Scientist: The target is the Stage 0 sporulation protein A homolog from Anoxynatronum, possibly just one domain of it.

Target sequence: MHREKILVADSSEVSRKKVCDMLNRQGYWTFQATDGAHTLRVARKLKPDLVIIDAGIWGMSAAELGRIIETDNLSTVLYLASQVTPEFLDMIQKRHVYAYLTKPLQSRQMGQILDFAMVNARKIASLTDKVTRLERSLEGRKTVDRAKGLLMDQKQLTEQEAYAYLRRKAMDNGITLEQAAEAIMQQLQPSGNSA

Starting nanobody, numbered sequentially: QVQLQESGGGLVQAGGSLRLSCAASGSISDDYAMGWYRQAPGKEREFVAGILDEDITLYADSVKGRFTISRDNDTVYLQMNSLKPEDTAVYYCAANKGANFNPRGDADYWGQGTQVTVSS

Predicted structure:
């Protein structure tokens, strides 16, 4: 049975331990960090399912810490604050999960917010993966177009003939059209040939 | 291939201490977490403690404050203090790629086990 891993980044020992105790009772593995640099060091190694960042974390701003964690794909970020200010809400708007926790913490409220955050984190990860796959597919089409261009120029083929050549190479070798195009690009485009 | 070898088990009186060691006999990268599991007679194997490095350690609730895990490259240690008869078990060393701490003892590599017996 897998248990989700939560990193609690909070410079107050009392607050940090209280959050961890509540999370442990709800069935999570918990890990602790005391400042921004410590949080990044642990997050990079641990790749937690969630990082809870206290708004008062020492060593760097909570906004910058959350941005780095998301940008580097280390984890999902959920902020924790004693006061909800307009600046705090602006910080949260820039995160993948638009939710937060407030002190003093209540066990039921925290459990509901965590369930929401985990579900949304999975949906965002899924959408990000779909976007990445679409971007790779588009790049593959560009590669095919370049290979067709080289075949037309170097083998004196029409566009249709170049496409058929690529399709035939892909089918004969049991590879994708993009892979066949890559092979043609390697074959017909020697590096350093500048005559 | 990695082989894990435990040592340091034995018989000790309640309240006493033991230090377990586990050495890897092959190349194991620093991105493998190492840890300890135990199995008492008639019970399922359970997680005891795990470590990736000094910043990433985890303990089962039953051993917090009494056991300390540490690591020096490919060797992991478990310092067991204030031992109780309930700690009697075969202790297994384990290694997993990444910071994966499976409470039911699913691991990439396992040691042979070392017996720890705590008498009243």
């Amino acid at each position: 049975m897998h248990r989700e891993k939560i990193l609690v980044a909070d410079s107050s020992e009392v607050s940090r331990k209280k959050v961890c105790d509540m999370l442990n009772r709800q069935g999570y593995w918990t890990f602790q960090a005391t400042d921004g640099a410590h949080t990044l060091r642990v997050a990079r190694k641990l790749k937690p399912d969630l990082v809870i960042i206290d708004a008062g974390i020492w060593g760097m701003s909570a906004a910058e810490l959350g941005r780095i964690i998301e940008t580097d794909n280390l984890s999902t970020v959920l902020y924790l604050a004693s006061q909800v200010t307009p600046e705090f809400l602006d910080m949260i708007q820039k995160r993948h999960v638009y939710a937060y926790l407030t002190k003093p913490l209540q066990s039921r409220q925290m459990g509901q917010i965590l369930d929401f955050a985990m579900v949304n984190a999975r949906k965002i990860a899924s959408l990000t993966d779909k976007v990445t796959r679409l971007e790779r597919s588009l790049e593959g089409r560009k590669t095919v177009d370049r290979a067709k261009g080289l075949l037309m120029d170097q083998k004196q083929l029409t566009e249709q003939e170049a496409y058929a050549y690529l399709r035939r190479k892909a089918m004969d070798n049991g590879i994708t059209l993009e892979q066949a195009a890559e092979a043609i690009m390697q074959q017909l485009q020697p590096s350093g040939n500048s005559a | 291939q990695v082989q894990l070898q435990e040592s340091g088990g034995g018989l000790v009186q309640a309240g006493g201490s033991l230090r377990l060691s586990c050495a890897a006999s092959g190349s194991i990268s620093d991105d493998y977490a190492m840890g300890w599991y135990r199995q008492a007679p008639g019970k399922e194997r359970e997680f005891v403690a795990g470590i990736l490095d000094e910043d990433i350690t985890l303990y089962a609730d039953s051993v917090k404050g009494r056991f300390t895990i540490s690591r020096d490259n490919d060797t992991v240690y478990l310092q067991m203090n204030s031992l109780k008869p309930e700690d009697t078990a075969v202790y297994y060393c384990a290694a997993n790629k990444g910071a994966n701490f499976n409470p039911r003892g699913d691991a990439d590599y396992w040691g042979q086990g070392t017996q720890v017996t705590v008498s009243s």

All structures and binding outcomes here come from computation, not measurement.

Is binding to the target preserved in the L58Y/P103K variant?

Colleague: It's predicted to be preserved and improved, so this becomes the baseline. In CDR2, Y58 packs against target strand residues W29 and F31 as leucine did, and its ring may suit these aromatics better. In CDR3, P103 lay against target R3 and W29, whereas K103 meets M1. Binder D55 gains contacts with target H38 and V42, while binder D53 and A99 lose some of theirs. Neither swap can take sole credit.

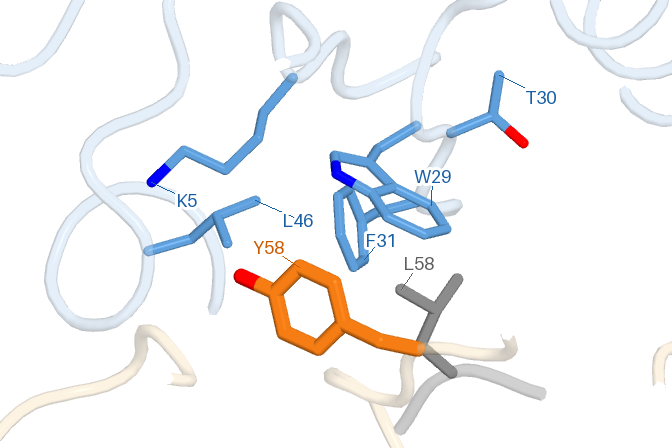
L58Y near target W29 and F31, with the old side chain gray, the new one orange and target residues blue. These views use one predicted model apiece and draw its polar contacts as dashes; the text counts only contacts that most of the models share.

Scientist: Would Y58T/F101W outcompete that baseline for the target?

Colleague: No, it's predicted to lose badly, with no reliable placement on the target. Threonine is probably too small to cover target W29 and F31 as Y58 does. F101 in CDR3 had no stable contact to lose, though a bulkier tryptophan could disturb the loop.

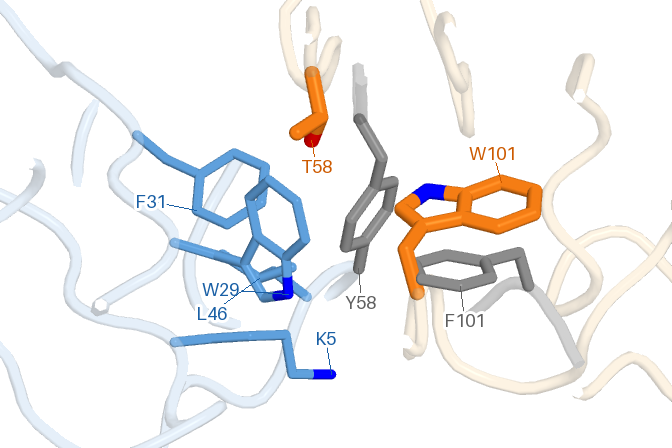
Y58T/F101W with target K5, W29, F31 and L46.

Scientist: Would you expect A99L/F101L to help this binder engage the target?

Colleague: No, it should hinder engagement severely, and no clear pose emerges. In CDR3, A99 only grazes target K45 and L46, and F101 makes no lasting contact. Lost contacts explain little here, so crowding or an altered loop shape is only a guess.

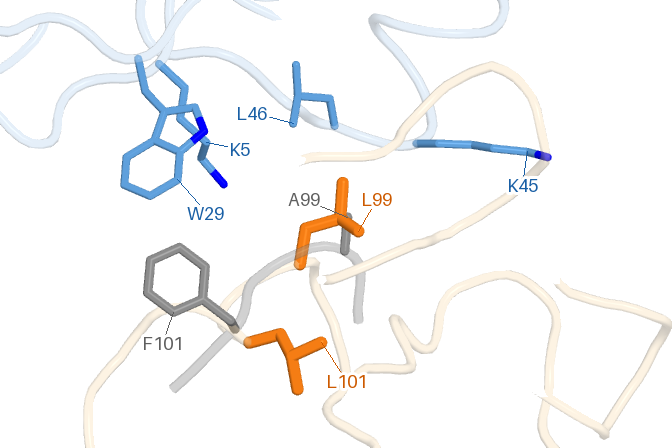
A99L/F101L with target K5, W29, K45 and L46.

Scientist: Does D53K/Y58D preserve binding?

Colleague: No, predicted binding falls sharply and the pose is uncertain. D53 in CDR2 forms a salt bridge with target K45, so lysine would bring like charges together. Aspartate at 58 would also put a charge where a ring packed against target W29 and F31.

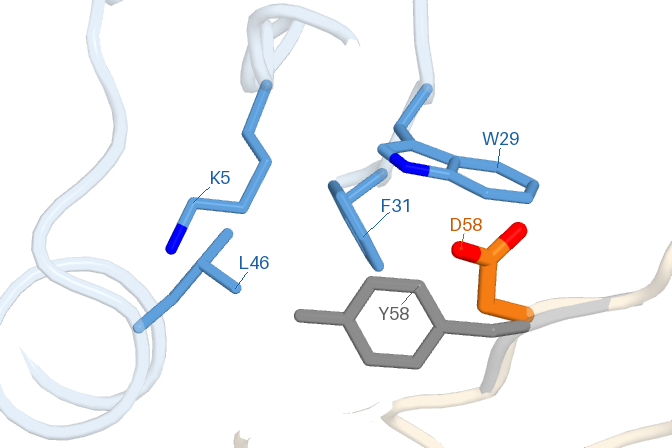
Y58D near target W29 and F31, with the variant overlaid on the earlier design's pose.

Scientist: Would T57S/Y58H win against the baseline?

Colleague: No, it would plausibly lose by a wide margin, as it finds no convincing pose. T57 in CDR2 only brushes target F31. Histidine keeps a ring at 58, but a smaller, more polar one, which may pack poorly against target W29 and F31.

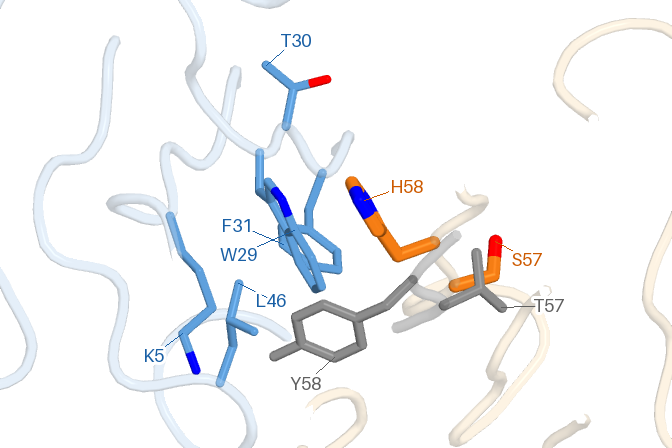
T57S/Y58H with target W29, T30 and F31.

Scientist: Should D55G/Y58R help engagement?

Colleague: No, it should hurt greatly, leaving the docking unresolved. D55 in CDR2 hydrogen-bonds to target H38 and packs against H38 and V42, and glycine has no side chain to do that. Arginine trades Y58's ring for a positive charge near target K5, which may be repulsive.

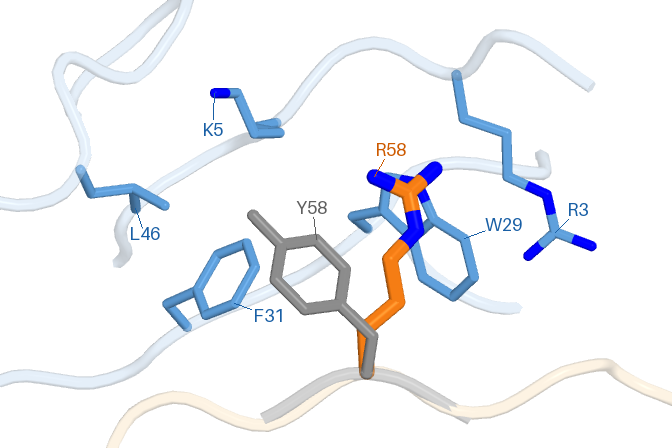
Y58R near target R3, K5, W29 and F31, with the variant superposed on the earlier design's pose.

Scientist: Is binding retained with D53L/A99V?

Colleague: No, it's predicted to be much reduced, with no dependable pose. Leucine can't reproduce D53's salt bridge to target K45. Valine adds branching where A99 just skims target K45 and L46. Either could be responsible.

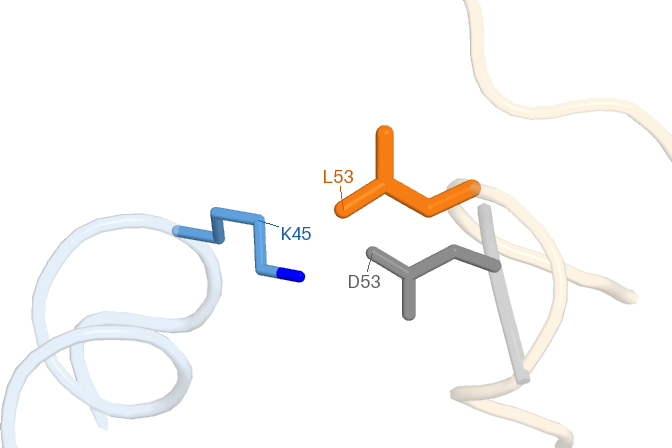
D53L beside target K45, with the variant placed on the earlier design's pose.

Scientist: Would D55Y/K103M outcompete the baseline?

Colleague: No, it's expected to fall far behind, and its position is unsettled. Tyrosine may be too large for D55's spot against target H38 and V42, and it removes a negative charge near R41 and K45. Methionine replaces K103, which touched only target M1.

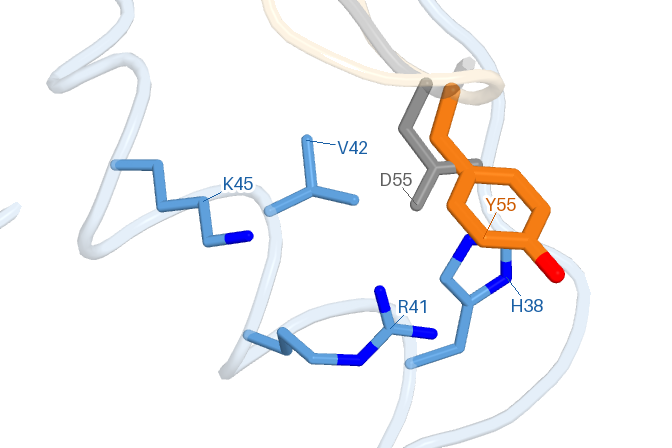
D55Y with target H38, R41, V42 and K45.

Scientist: Would you expect D53W/Y59L to help?

Colleague: No, it should be a major hindrance, with no credible pose. Tryptophan, like lysine and leucine, gives up D53's charge pairing with target K45, a plausible common cause. But each came with a second swap, here at Y59 in CDR2, which only lightly touches target W29.

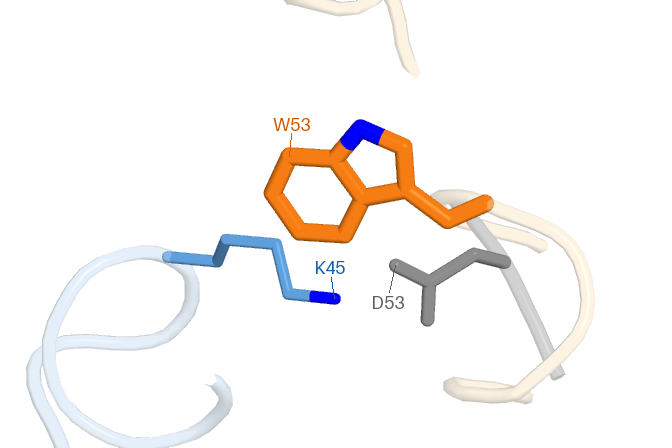
D53W beside target K45, with the variant overlaid on the earlier design's pose.

Scientist: Is binding preserved in I56Y/K103Y?

Colleague: No, the prediction is far weaker binding and no well-defined complex. I56 in CDR2 nestles among target F31, V42, K45 and L46, a largely hydrophobic patch between strand and helix where tyrosine may not fit. The other tyrosine replaces the lysine that rested on target M1.

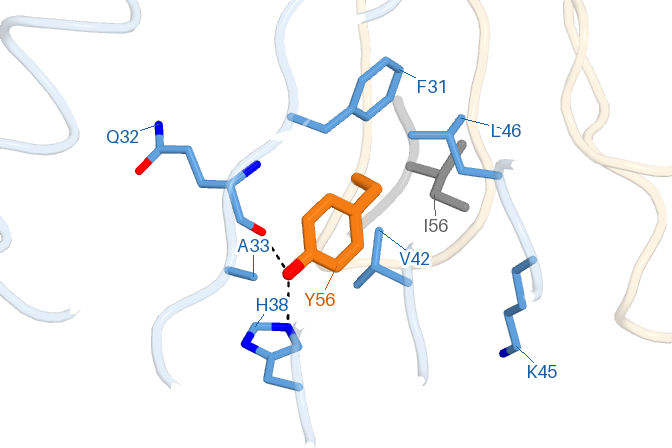
I56Y with target F31, V42, K45 and L46.

Scientist: Would I56A/A99Q beat the baseline?

Colleague: No, it would plausibly lose heavily, again without a trustworthy pose. Alanine would leave much of I56's patch uncovered, and glutamine lengthens position 99 beside target K45 and L46. With both larger and smaller residues faring poorly at 56, size may matter, though neither swap stands alone.

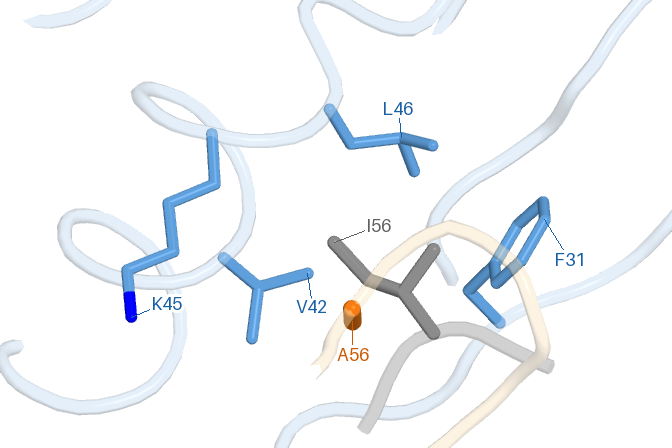
I56A with target F31, V42, K45 and L46.

Scientist: Should T57I/N100E help the binder engage?

Colleague: Yes, it should help, and it becomes the baseline. Isoleucine at 57 only grazes target F31, as threonine did. In CDR3, N100 hydrogen-bonded to target K5, while E100 forms a salt bridge with K5 and a hydrogen bond to H2. That charge pairing is the likelier source of the gain, though the swaps come together.

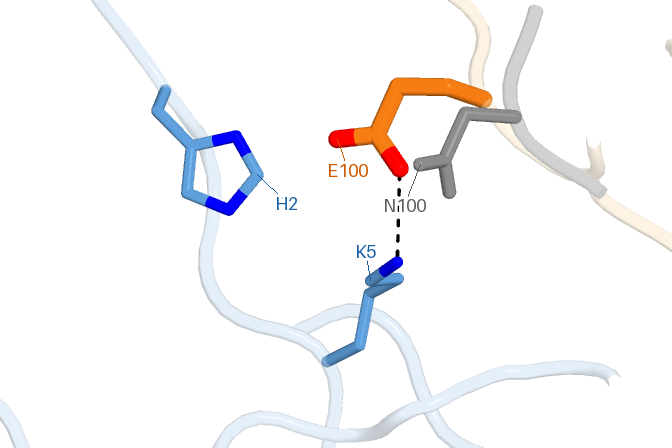
N100E with target H2 and K5.

Scientist: Does Y58L/E100V preserve the new baseline's binding?

Colleague: No, predicted binding is greatly reduced. Y58 now packs against target K5, W29 and F31, but leucine keeps only W29. Valine loses E100's hydrogen bond and salt bridge and scarcely reaches target K5.

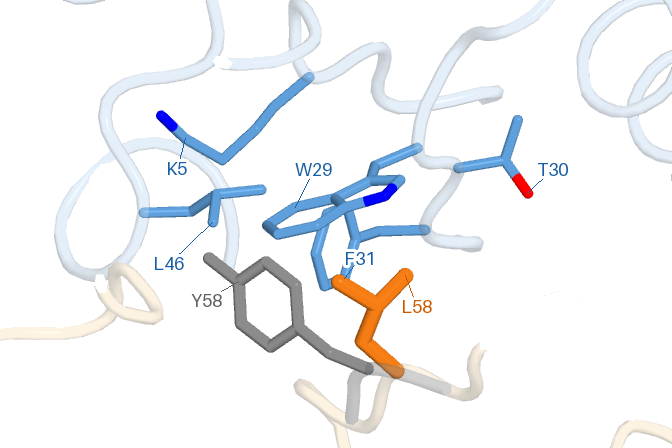
Y58L with target K5, W29 and F31.

Scientist: Would Y58L/E100D outcompete the baseline?

Colleague: No, it would plausibly lose, though less heavily. L58 holds target W29 and F31 but not K5. Aspartate keeps the charge yet makes no stable contact, perhaps because it's shorter than glutamate. Binder A99 gains a backbone hydrogen bond to target K5.

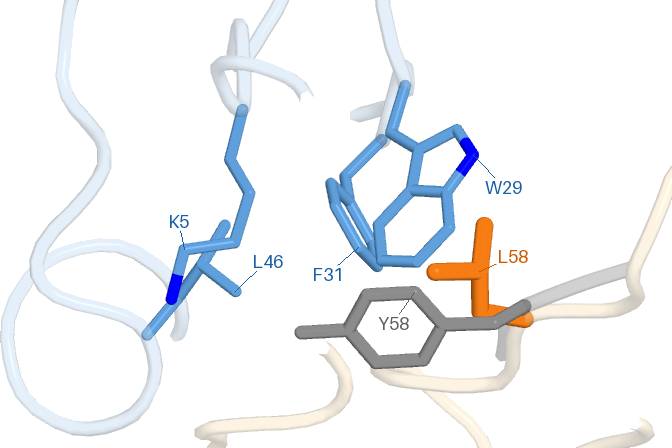
Y58L with target K5, W29, F31 and L46.

Scientist: Would you expect Y58L/E100N to help?

Colleague: No, it should hinder engagement considerably. L58 retains only target W29, and N100 holds no steady contact. Binder D61 loses its salt bridge to target R3. Binder D55, A99 and N102 gain contacts with target R41, K5 and W29 respectively, apparently without compensating. These three Y58L variants differ only at 100, and aspartate fares best, suggesting that negative charge helps there even without a direct bridge.

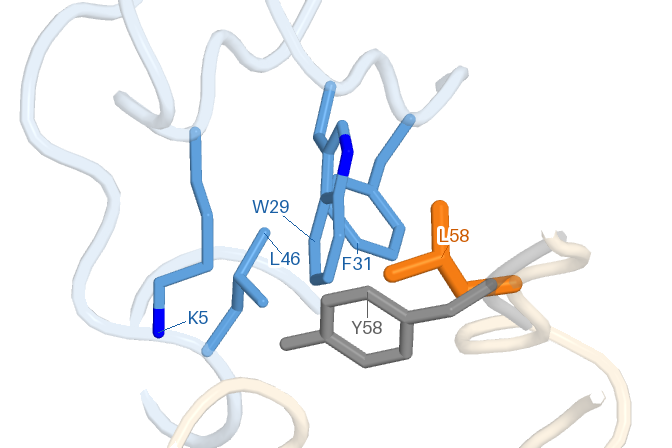
Y58L alongside target K5, W29, F31 and L46.

Scientist: Which design is best overall?

Colleague: The one carrying T57I/L58Y/N100E/P103K. It's predicted to bind far better than the start, with moderate confidence in its interface.

Final sequence: QVQLQESGGGLVQAGGSLRLSCAASGSISDDYAMGWYRQAPGKEREFVAGILDEDIIYYADSVKGRFTISRDNDTVYLQMNSLKPEDTAVYYCAANKGAEFNKRGDADYWGQGTQVTVSS

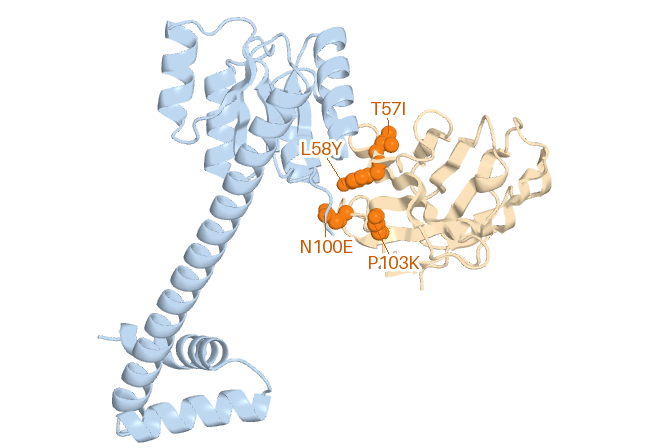
The final complex, with the target pale blue, the binder pale orange and side chains that differ from the start as orange spheres.

Scientist: What does this target want from a binder?

Colleague: The predictions favor hydrophobic packing bordered by acidic side chains. On the target's strands, binder Y58 covers K5, W29 and F31, and framework F47 also meets W29. On the helix, binder I56 packs against K45 and L46, and L52 against K45. That suggests tyrosine at 58 and a medium-sized aliphatic residue at 56.

Around them, binder D53 and D55 pair with target K45, and D55 also holds H38 and V42. Framework D61 pairs with target R3, while E100 reaches K5 and H2, with glutamate's length apparently useful.

The predictions disfavor removing those negative charges, putting small or charged residues at 58, resizing 56 and enlarging A99. Because the swaps come in pairs, most of these single-position preferences remain inferences.